# An antibody Fv against a DUF3862 protein

The surface this antibody covers is rich in acidic side chains and spans a short helix, neighbouring loops and several strands. It belongs to a DUF3862 domain-containing protein from Agathobaculum faecis, and the sequence used may be just one domain. All structures and binding outcomes here are computer predictions, not measurements.

Target sequence: MIIWLLWTSFSPFSSNIKDDGLVTLSEYNSIQNGMTYSEVIDIFGSDGENLSSVTIGDEQYHTEIYSWDGNGSLGANCNITFQGGKVVAKAQIGLE

Starting antibody: VH: QVQLQQSRAELARPGASVKMSCKASGYNFKHWSIQWVKQRPGQALEWIGYISPRSGNTKNNQKFKDKATLTADKSSSTAYMQLSSLTSDDSAVYYCARRIYGFGYWGQGTTLTVSS VL: DIVLTQSPAILSVTPGDSVSLSCRASQSIGRHLHWYQQRSHESPRLLITYASKLLSGIPSRFSGNGSGTDFTLNINSVETEDFGMYFCQQIDLLITTFGGGTKLEIK

A model of the two together, with the target as the first chain:
């Protein structure tokens, strides 16, 4: 018996995860201000790519922008801006 | 099923370098970072860093900035960690992991022994 | 960096005892704390995510609570397979820290 098969016995969380990791417009629209990165990737089903990271003064103003590839037109994507670890802005192009 | 298969145990001399691997299967490798973790015998888990397979971008714990070099090969769905200038303090089990929620998926670990 | 402090470092108990393991964060992390079990010679296993959400397949004798800076892992009626190390973890934007661990051992 494969040890991996025993360890990966089926979880409700695992069965809900998208395989392709491409963000849909519906998933993007469900992102709200105040969400954490963890909550965002639980919805998107993939890690983001860090585009920038800056801290001005206090850690509560630490700002990072992450990008995800999207489902839809060629080059569809979105960006989510986190400040102090929480969503403060989002933008998308071409998502479906 | 998601699986992270790590390379076999390594024995090395002080001052050498080693490169260990983490082969991923059961998911789209380029869309999830690979996390690396160190654990000395009987000790806590230490986060080393991550690599984004999509871009090759990395982030390391400052403690490991000059020790660990993280790379990935999308065509083989394999992440790598090279440890340089080995000392006895580098003797540990090294894990790769993938985030979902917390670290939901872990490799079986690669044991590194550094001895004279 | 966020420091996670676990206590006690070692907890010696008899099977059937109920126990609580503590994890304290150096600053508020909301509910973004995860708990792991690690048996001897095994990889860590995720038990609880988001302070209190028990993963499928984890026995219901495990539970977690807390928010902000103070978190607790509870094991109601410890069984022999529960002995080992327990770690807490926080993750912020892909960057993580682990607590020092609590060893749960047989008295």
């Amino acid at each position: 018996m494969i040890i991996w098969l025993l360890w990966t016995s089926f979880s409700p969380f695992s069965s809900n995860i998208k395989d392709d990791g491409l963000v849909t417009l519906s998933e993007y629209n469900s992102i709200q201000n105040g969400m954490t990165y963890s909550e965002v990737i639980d919805i998107f089903g993939s890690d983001g790519e860090n585009l920038s990271s800056v801290t001005i003064g206090d850690e509560q103003y630490h700002t990072e922008i992450y990008s995800w590839d999207g489902n839809g037109s060629l080059g569809a994507n979105c960006n989510i801006t986190f400040q102090g670890g929480k969503v403060v802005a989002k933008a998308q192009i071409g998502l479906e | 099923q998601v699986q992270l298969q790590q390379s076999r145990a390594e024995l090395a001399r002080p001052g050498a370098s080693v490169k260990m691997s983490c082969k991923a299967s059961g998911y789209n490798f380029k869309h999830w970072s690979i996390q690396w973790v160190k654990q000395r015998p009987g000790q806590a888990l230490e986060w080393i860093g991550y690599i984004s397979p999509r871009s090759g971008n990395t982030k390391n714990n400052q403690k490991f900035k000059d020790k660990a070099t993280l790379t990935a090969d999308k065509s083989s769905s394999t992440a790598y960690m090279q440890l340089s200038s080995l000392t006895s303090d580098d003797s540990a089990v090294y894990y790769c992991a993938r985030r979902i929620y917390g670290f939901g998926y872990w490799g079986q670990g690669t044991t590194l022994t550094v001895s004279s | 960096d966020i420091v996670l402090t676990q206590s006690p470092a070692i907890l010696s108990v008899t099977p059937g005892d109920s126990v609580s393991l503590s994890c304290r964060a150096s600053q508020s992390i909301g509910r973004h704390l995860h708990w792991y079990q690690q048996r001897s010679h095994e990889s860590p296993r995720l038990l609880i995510t988001y302070a209190s959400k028990l993963l499928s397949g984890i026995p219901s004798r495990f539970s977690g609570n807390g928010s902000g800076t103070d978190f607790t892992l509870n094991i109601n009626s410890v069984e022999t397979e529960d002995f080992g190390m327990y770690f807490c973890q926080q993750i912020d934007l892909l960057i993580t820290t682990f607590g020092g661990g609590t060893k749960l051992e047989i008295k």

Residues are numbered sequentially along each chain, not by an antibody scheme. Each trial edits the reference, the best design so far, and is compared with it. Edits carry forward only where stated.

## Light-chain CDR3 and the heavy-chain loops

Trial 1. Could light-chain D92S weaken the interaction with the target?

Result: Yes, it is predicted to weaken it greatly. Light-chain D92 has no stable target contact, yet with serine the antibody cannot be placed reliably. The contacts do not explain this; the aspartate may help shape its loop.

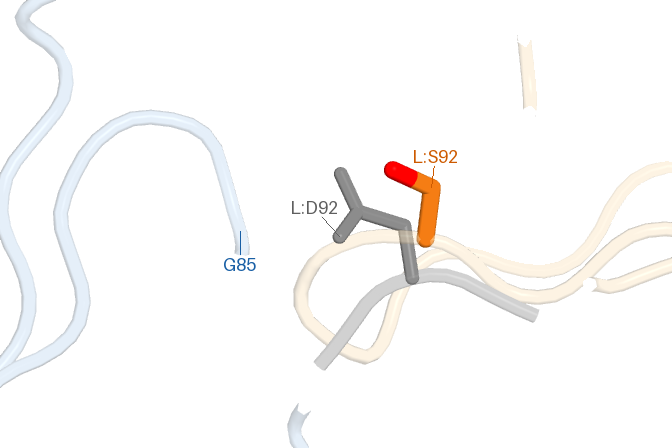
Light-chain D92S, laid onto the earlier pose near target G85, with the old side chain gray, the new one orange and target residues blue. The close-ups each come from a single predicted structure, whose polar contacts are dashed; the description keeps to bonds found in a majority of the models.

Trial 2. Should the heavy-chain S55Y variant bind worse than the reference?

Result: Yes, far worse by prediction. The small CDR2 serine hydrogen-bonds to target E49, while the tyrosine variant has no dependable binding position. The ring may be too bulky for this spot.

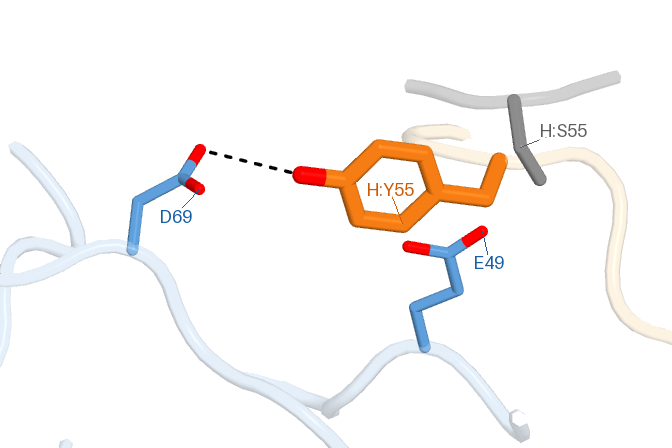
Heavy-chain S55Y beside target E49 and D69.

Trial 3. What does heavy-chain I100R do to affinity?

Result: It raises predicted affinity greatly, and the variant becomes the reference. The CDR3 isoleucine rests against target I17. Arginine instead lies against target D42 and G45 and hydrogen-bonds to the D42 backbone. A long, positive hydrogen-bond donor plausibly suits this acidic end of the helix.

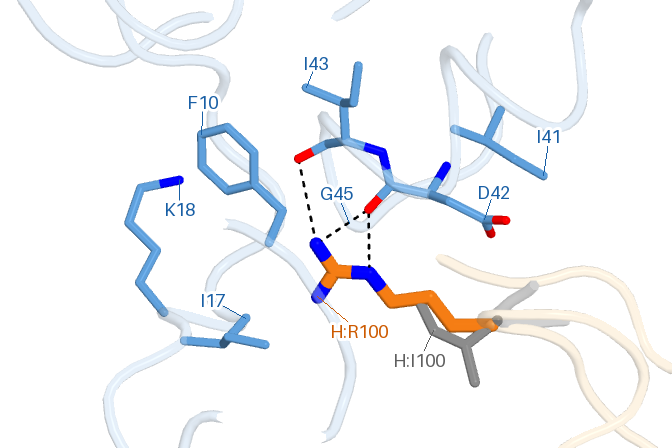
Heavy-chain I100R among target I17, D42 and G45.

Trial 4. Could heavy-chain Y27L weaken the interaction?

Result: Yes, the modelled loss is large. This CDR1 tyrosine has no lasting target contact, and leucine only grazes target D19. The antibody shifts, gaining contacts near target E49 and D69 but losing others at T36, S38 and I41. The tyrosine may support the loop from within.

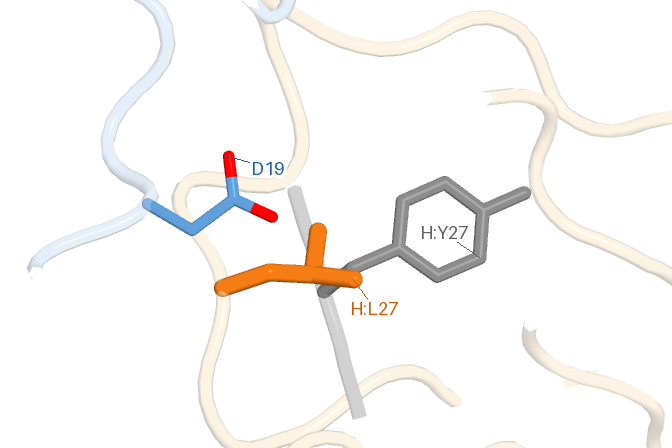
Heavy-chain Y27L near target D19.

## The CDR2 loops and their neighbours

Trial 5. In choosing designs to keep, should we expect light-chain Y50E to bind worse than the reference?

Result: Yes, much worse in the prediction. The CDR2 tyrosine lies against target W7, E39 and D42, hydrogen-bonding to D42 and the S38 backbone. With glutamate, no reliable complex emerges. It probably sacrifices the ring's broad contact while putting negative charge beside two acids.

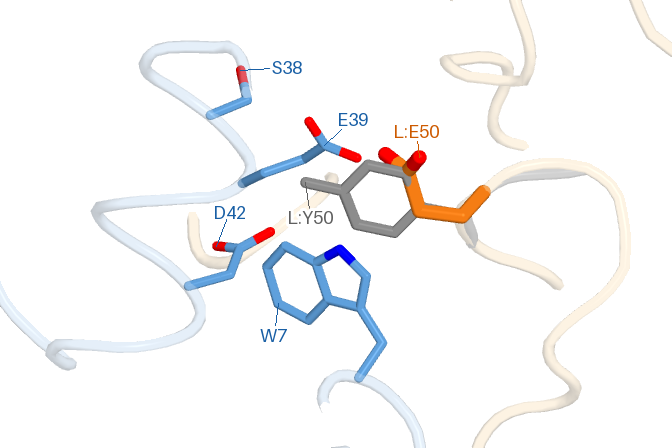
Light-chain Y50E, laid onto the earlier pose by target W7, S38, E39 and D42.

Trial 6. What do heavy-chain R54Q and light-chain L54T and S56N together do to affinity?

Result: They lower predicted affinity sharply, leaving the antibody's placement uncertain. In the reference, heavy-chain R54 forms a salt bridge with target D69, while both light-chain residues merely brush target F13. Neutral glutamine cannot form that bridge, which makes it a suspect, but no edit is isolated.

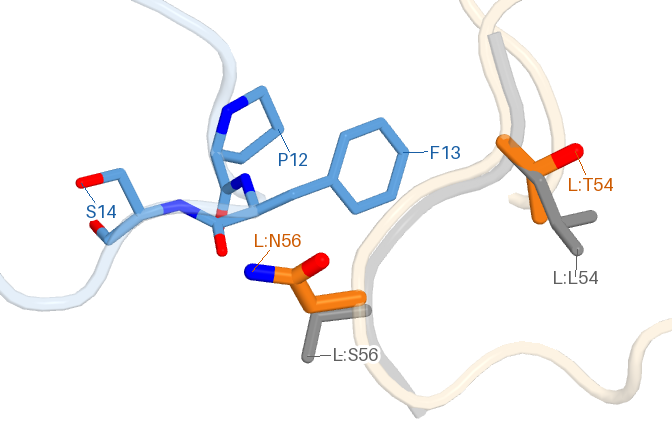
Light-chain L54T and S56N, laid onto the earlier pose near target P12, F13 and S14.

Trial 7. Could light-chain H32D weaken the interaction?

Result: Unlikely; it is predicted to strengthen it, and the variant becomes the reference. The CDR1 histidine sits against target T36 and E39, whereas aspartate hydrogen-bonds to target S38. Heavy-chain S52 and N57 also gain hydrogen bonds to target E49. Even on an acidic surface, a short carboxylate can apparently help when it finds a hydroxyl partner.

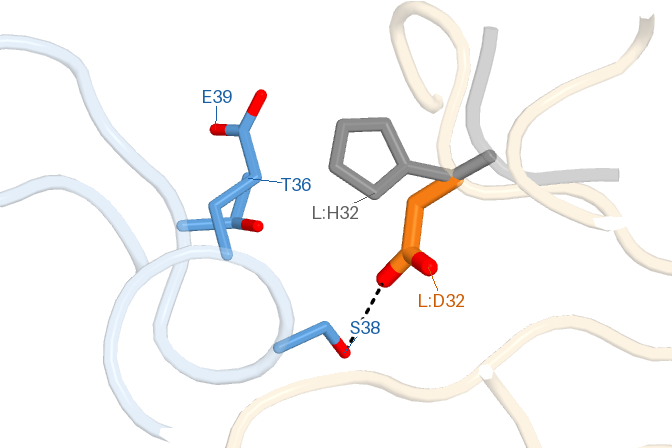
Light-chain H32D beside target T36, S38 and E39.

Trial 8. Should a variant with heavy-chain R54K and S55N and light-chain I95R bind worse than the reference?

Result: No, it is expected to bind better, and all three edits carry forward. Heavy-chain K54 keeps the salt bridge to target D69. Heavy-chain N55 only skims target E49 and N50, and the hydrogen bonds from heavy-chain positions 52, 55 and 57 to E49 disappear. In light-chain CDR3, an isoleucine without stable contact gives way to an arginine paired with target E59. That new salt bridge may outweigh the losses, though the edits share the credit.

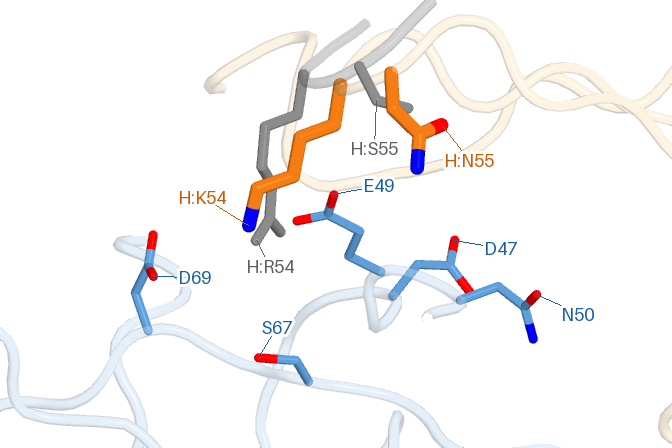
Heavy-chain R54K and S55N near target E49, N50 and D69.

## The CDR1 loops

Trial 9. What does heavy-chain H31G do to affinity?

Result: Nothing meaningful; predicted affinity holds steady. Histidine touches target D20, G21 and S46 and hydrogen-bonds to the D20 backbone. Glycine loses these contacts but keeps the backbone-to-backbone hydrogen bond with target D47, while heavy-chain R98 gains a salt bridge to target D19. The histidine side chain seems dispensable.

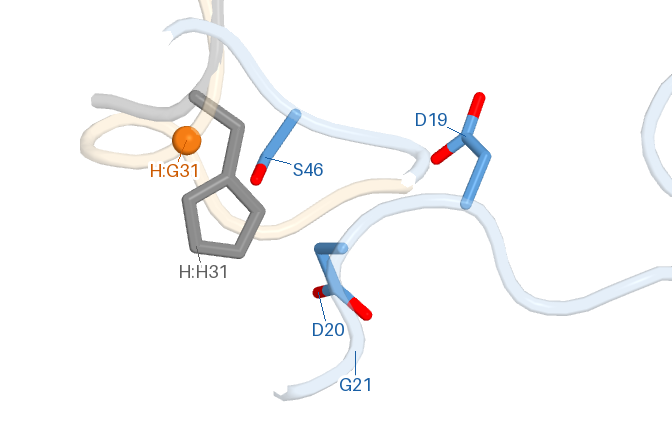
Heavy-chain H31G by target D20, G21 and S46.

Trial 10. Could light-chain G30D weaken the interaction?

Result: Unlikely; computed binding stays similar. Glycine has no stable target contact, and aspartate adds a salt bridge to target K86. An exposed charge pair may gain little over the contacts each partner makes with water.

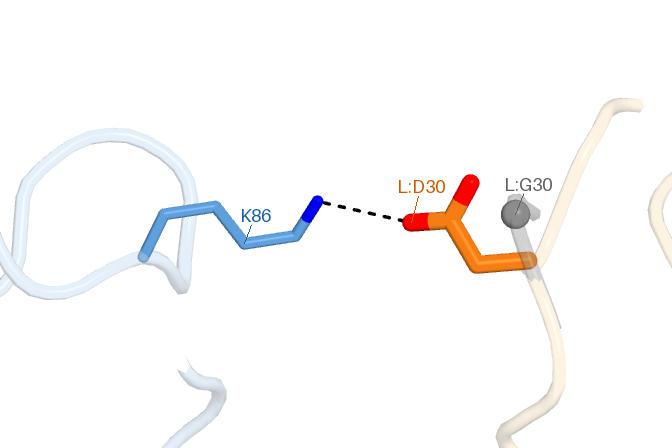
Light-chain G30D with target K86.

Trial 11. Should the heavy-chain H31K variant bind worse than the reference?

Result: No, about the same is predicted. Lysine drops histidine's contacts with target D20 and G21 but keeps the S46 contact and the backbone bond to D47. Heavy-chain K54 gains a salt bridge to target E49, without evident benefit.

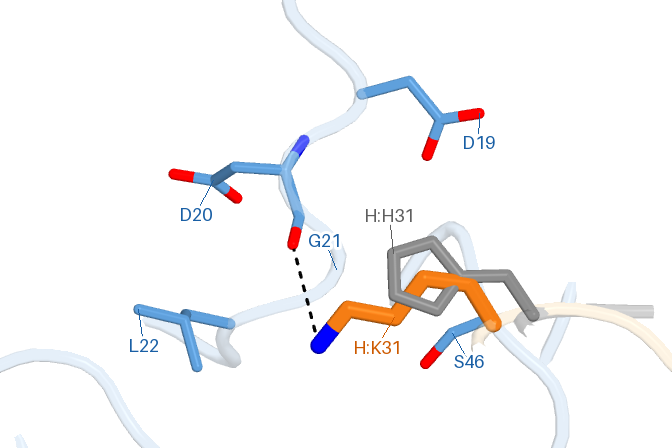
Heavy-chain H31K near target D20, G21 and S46.

## The CDR3 loops and their neighbours

Trial 12. What does heavy-chain R99I do to affinity?

Result: It lowers predicted affinity greatly. Arginine hydrogen-bonds to target S38 and lies against S38 and I41; isoleucine keeps only the I41 contact. The links from light-chain D32 to target S38 and from heavy-chain K54 to target D69 also vanish. Hydrophobic contact alone seems unable to replace arginine's reach and polar tip.

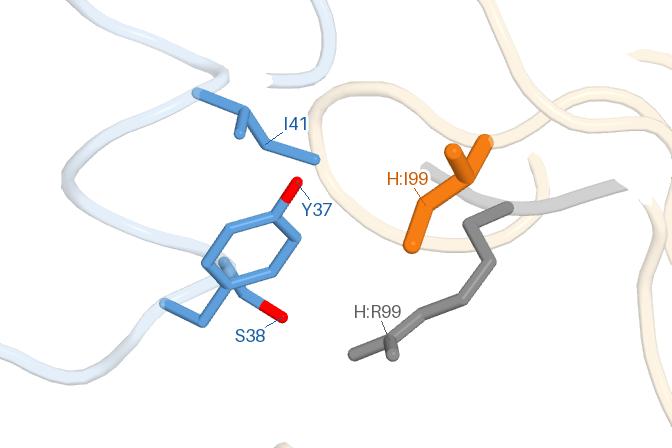
Heavy-chain R99I against target Y37, S38 and I41.

Trial 13. Could heavy-chain Y101F weaken the interaction?

Result: Unlikely; it should stay similar in the model. Both residues touch target D42 and hydrogen-bond to it through their own backbone, so the tyrosine hydroxyl appears unnecessary. Phenylalanine also meets target W7, F10, S11 and P12, with no clear gain.

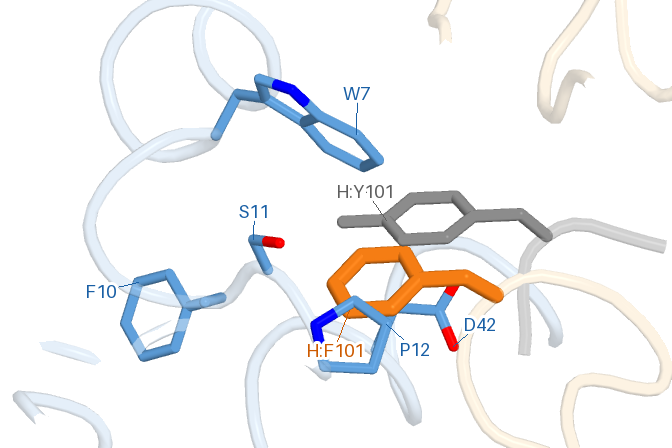
Heavy-chain Y101F among target W7, F10, P12 and D42.

Trial 14. Back in CDR1, should the heavy-chain H31R variant bind worse than the reference?

Result: No, it is expected to bind about as well. Like histidine, arginine touches target G21 and S46 and hydrogen-bonds to the D20 backbone, and it adds a backbone bond to S46. All four residues seen here keep the backbone bond with target D47, which probably matters more than the side chain.

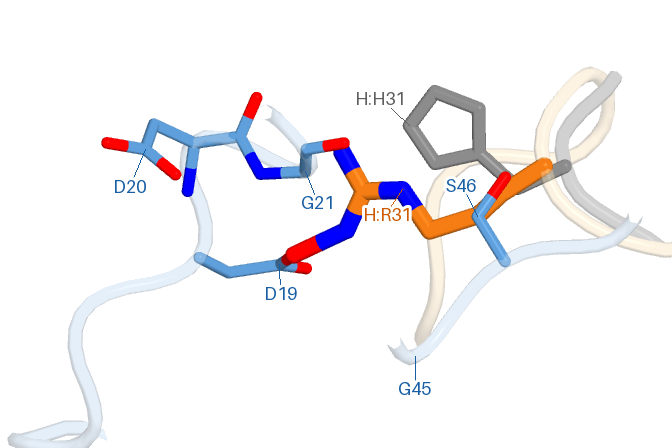
Heavy-chain H31R by target D20, G21 and S46.

Trial 15. What do heavy-chain R100K and light-chain Y50F and L94A together do to affinity?

Result: They lower predicted affinity sharply. Heavy-chain K100 loses arginine's hold on target D42. Light-chain F50 still touches target S38 and E39 but lacks tyrosine's hydrogen bonds and D42 contact. Light-chain A94 gives up leucine's contacts with target E59 and H62 and only brushes Y66. The antibody shifts, and any of these losses could be responsible.

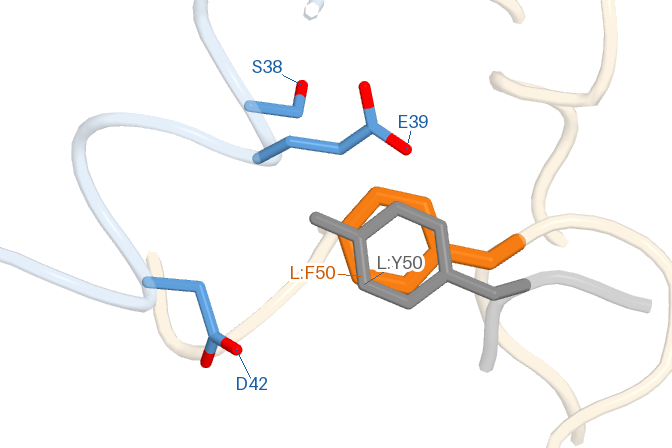
Light-chain Y50F over target S38, E39 and D42.

Trial 16. Could light-chain R95P weaken the interaction?

Result: Yes, a large weakening is predicted. Arginine's salt bridge to target E59 disappears, and proline makes no stable contact. The antibody shifts, and light-chain L93 leaves target Y37 and E64. Both the lost charge and proline's constraint on the backbone may contribute.

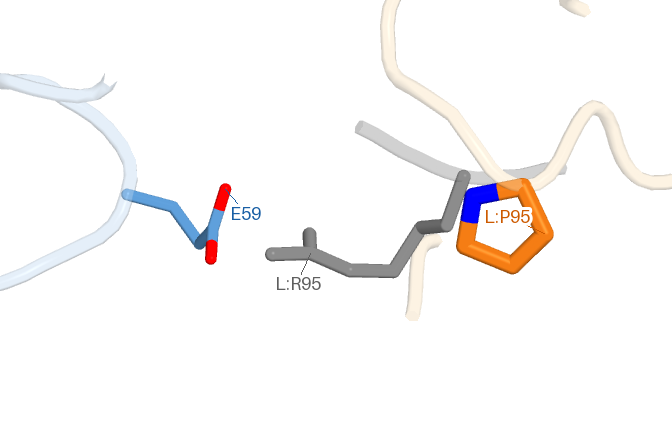
Light-chain R95P near target E59.

## The whole interface

The best design comes from trial 8 and carries heavy-chain R54K, S55N and I100R with light-chain H32D and I95R. It is predicted to bind far better than the start, with a confidently modelled interface.

Final antibody: VH: QVQLQQSRAELARPGASVKMSCKASGYNFKHWSIQWVKQRPGQALEWIGYISPKNGNTKNNQKFKDKATLTADKSSSTAYMQLSSLTSDDSAVYYCARRRYGFGYWGQGTTLTVSS VL: DIVLTQSPAILSVTPGDSVSLSCRASQSIGRDLHWYQQRSHESPRLLITYASKLLSGIPSRFSGNGSGTDFTLNINSVETEDFGMYFCQQIDLLRTTFGGGTKLEIK

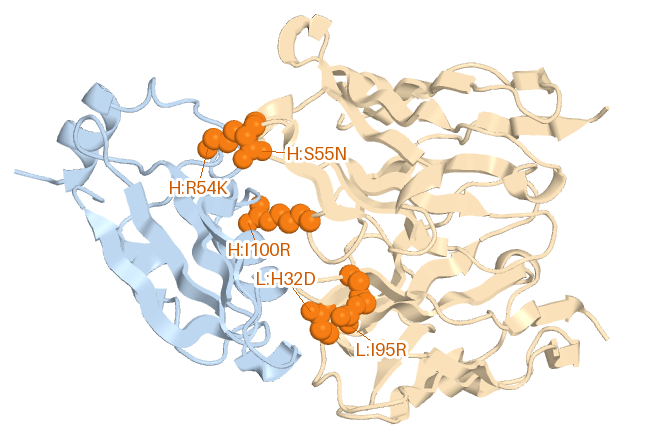
The final complex, with the target pale blue, the binder pale orange and side chains that differ from the start as orange spheres.

The predictions favor a polar grip on the target helix from S38 to D42. That means arginine at heavy-chain 99 and 100, tyrosine at light-chain 50 and aspartate at light-chain 32. Either tyrosine or phenylalanine serves at heavy-chain 101.

Around the helix, the favored design places positive side chains against target acids: heavy-chain K54 with D69, heavy-chain K59 with E64, and light-chain R95 with E59. Heavy-chain W32 covers target I41 and G45 to D47, light-chain L93 sits among target Y37, Y66 and F82, and light-chain L94 meets target E59 and H62. Of these, only light-chain R95 is tested alone. Heavy-chain 31 tolerates varied side chains while its backbone pairs with target D47.

The predictions disfavor a bulky ring at heavy-chain 55, an acid at light-chain 50, isoleucine at heavy-chain 99 and proline at light-chain 95. They also favor keeping heavy-chain Y27 and light-chain D92, even though neither holds the target directly.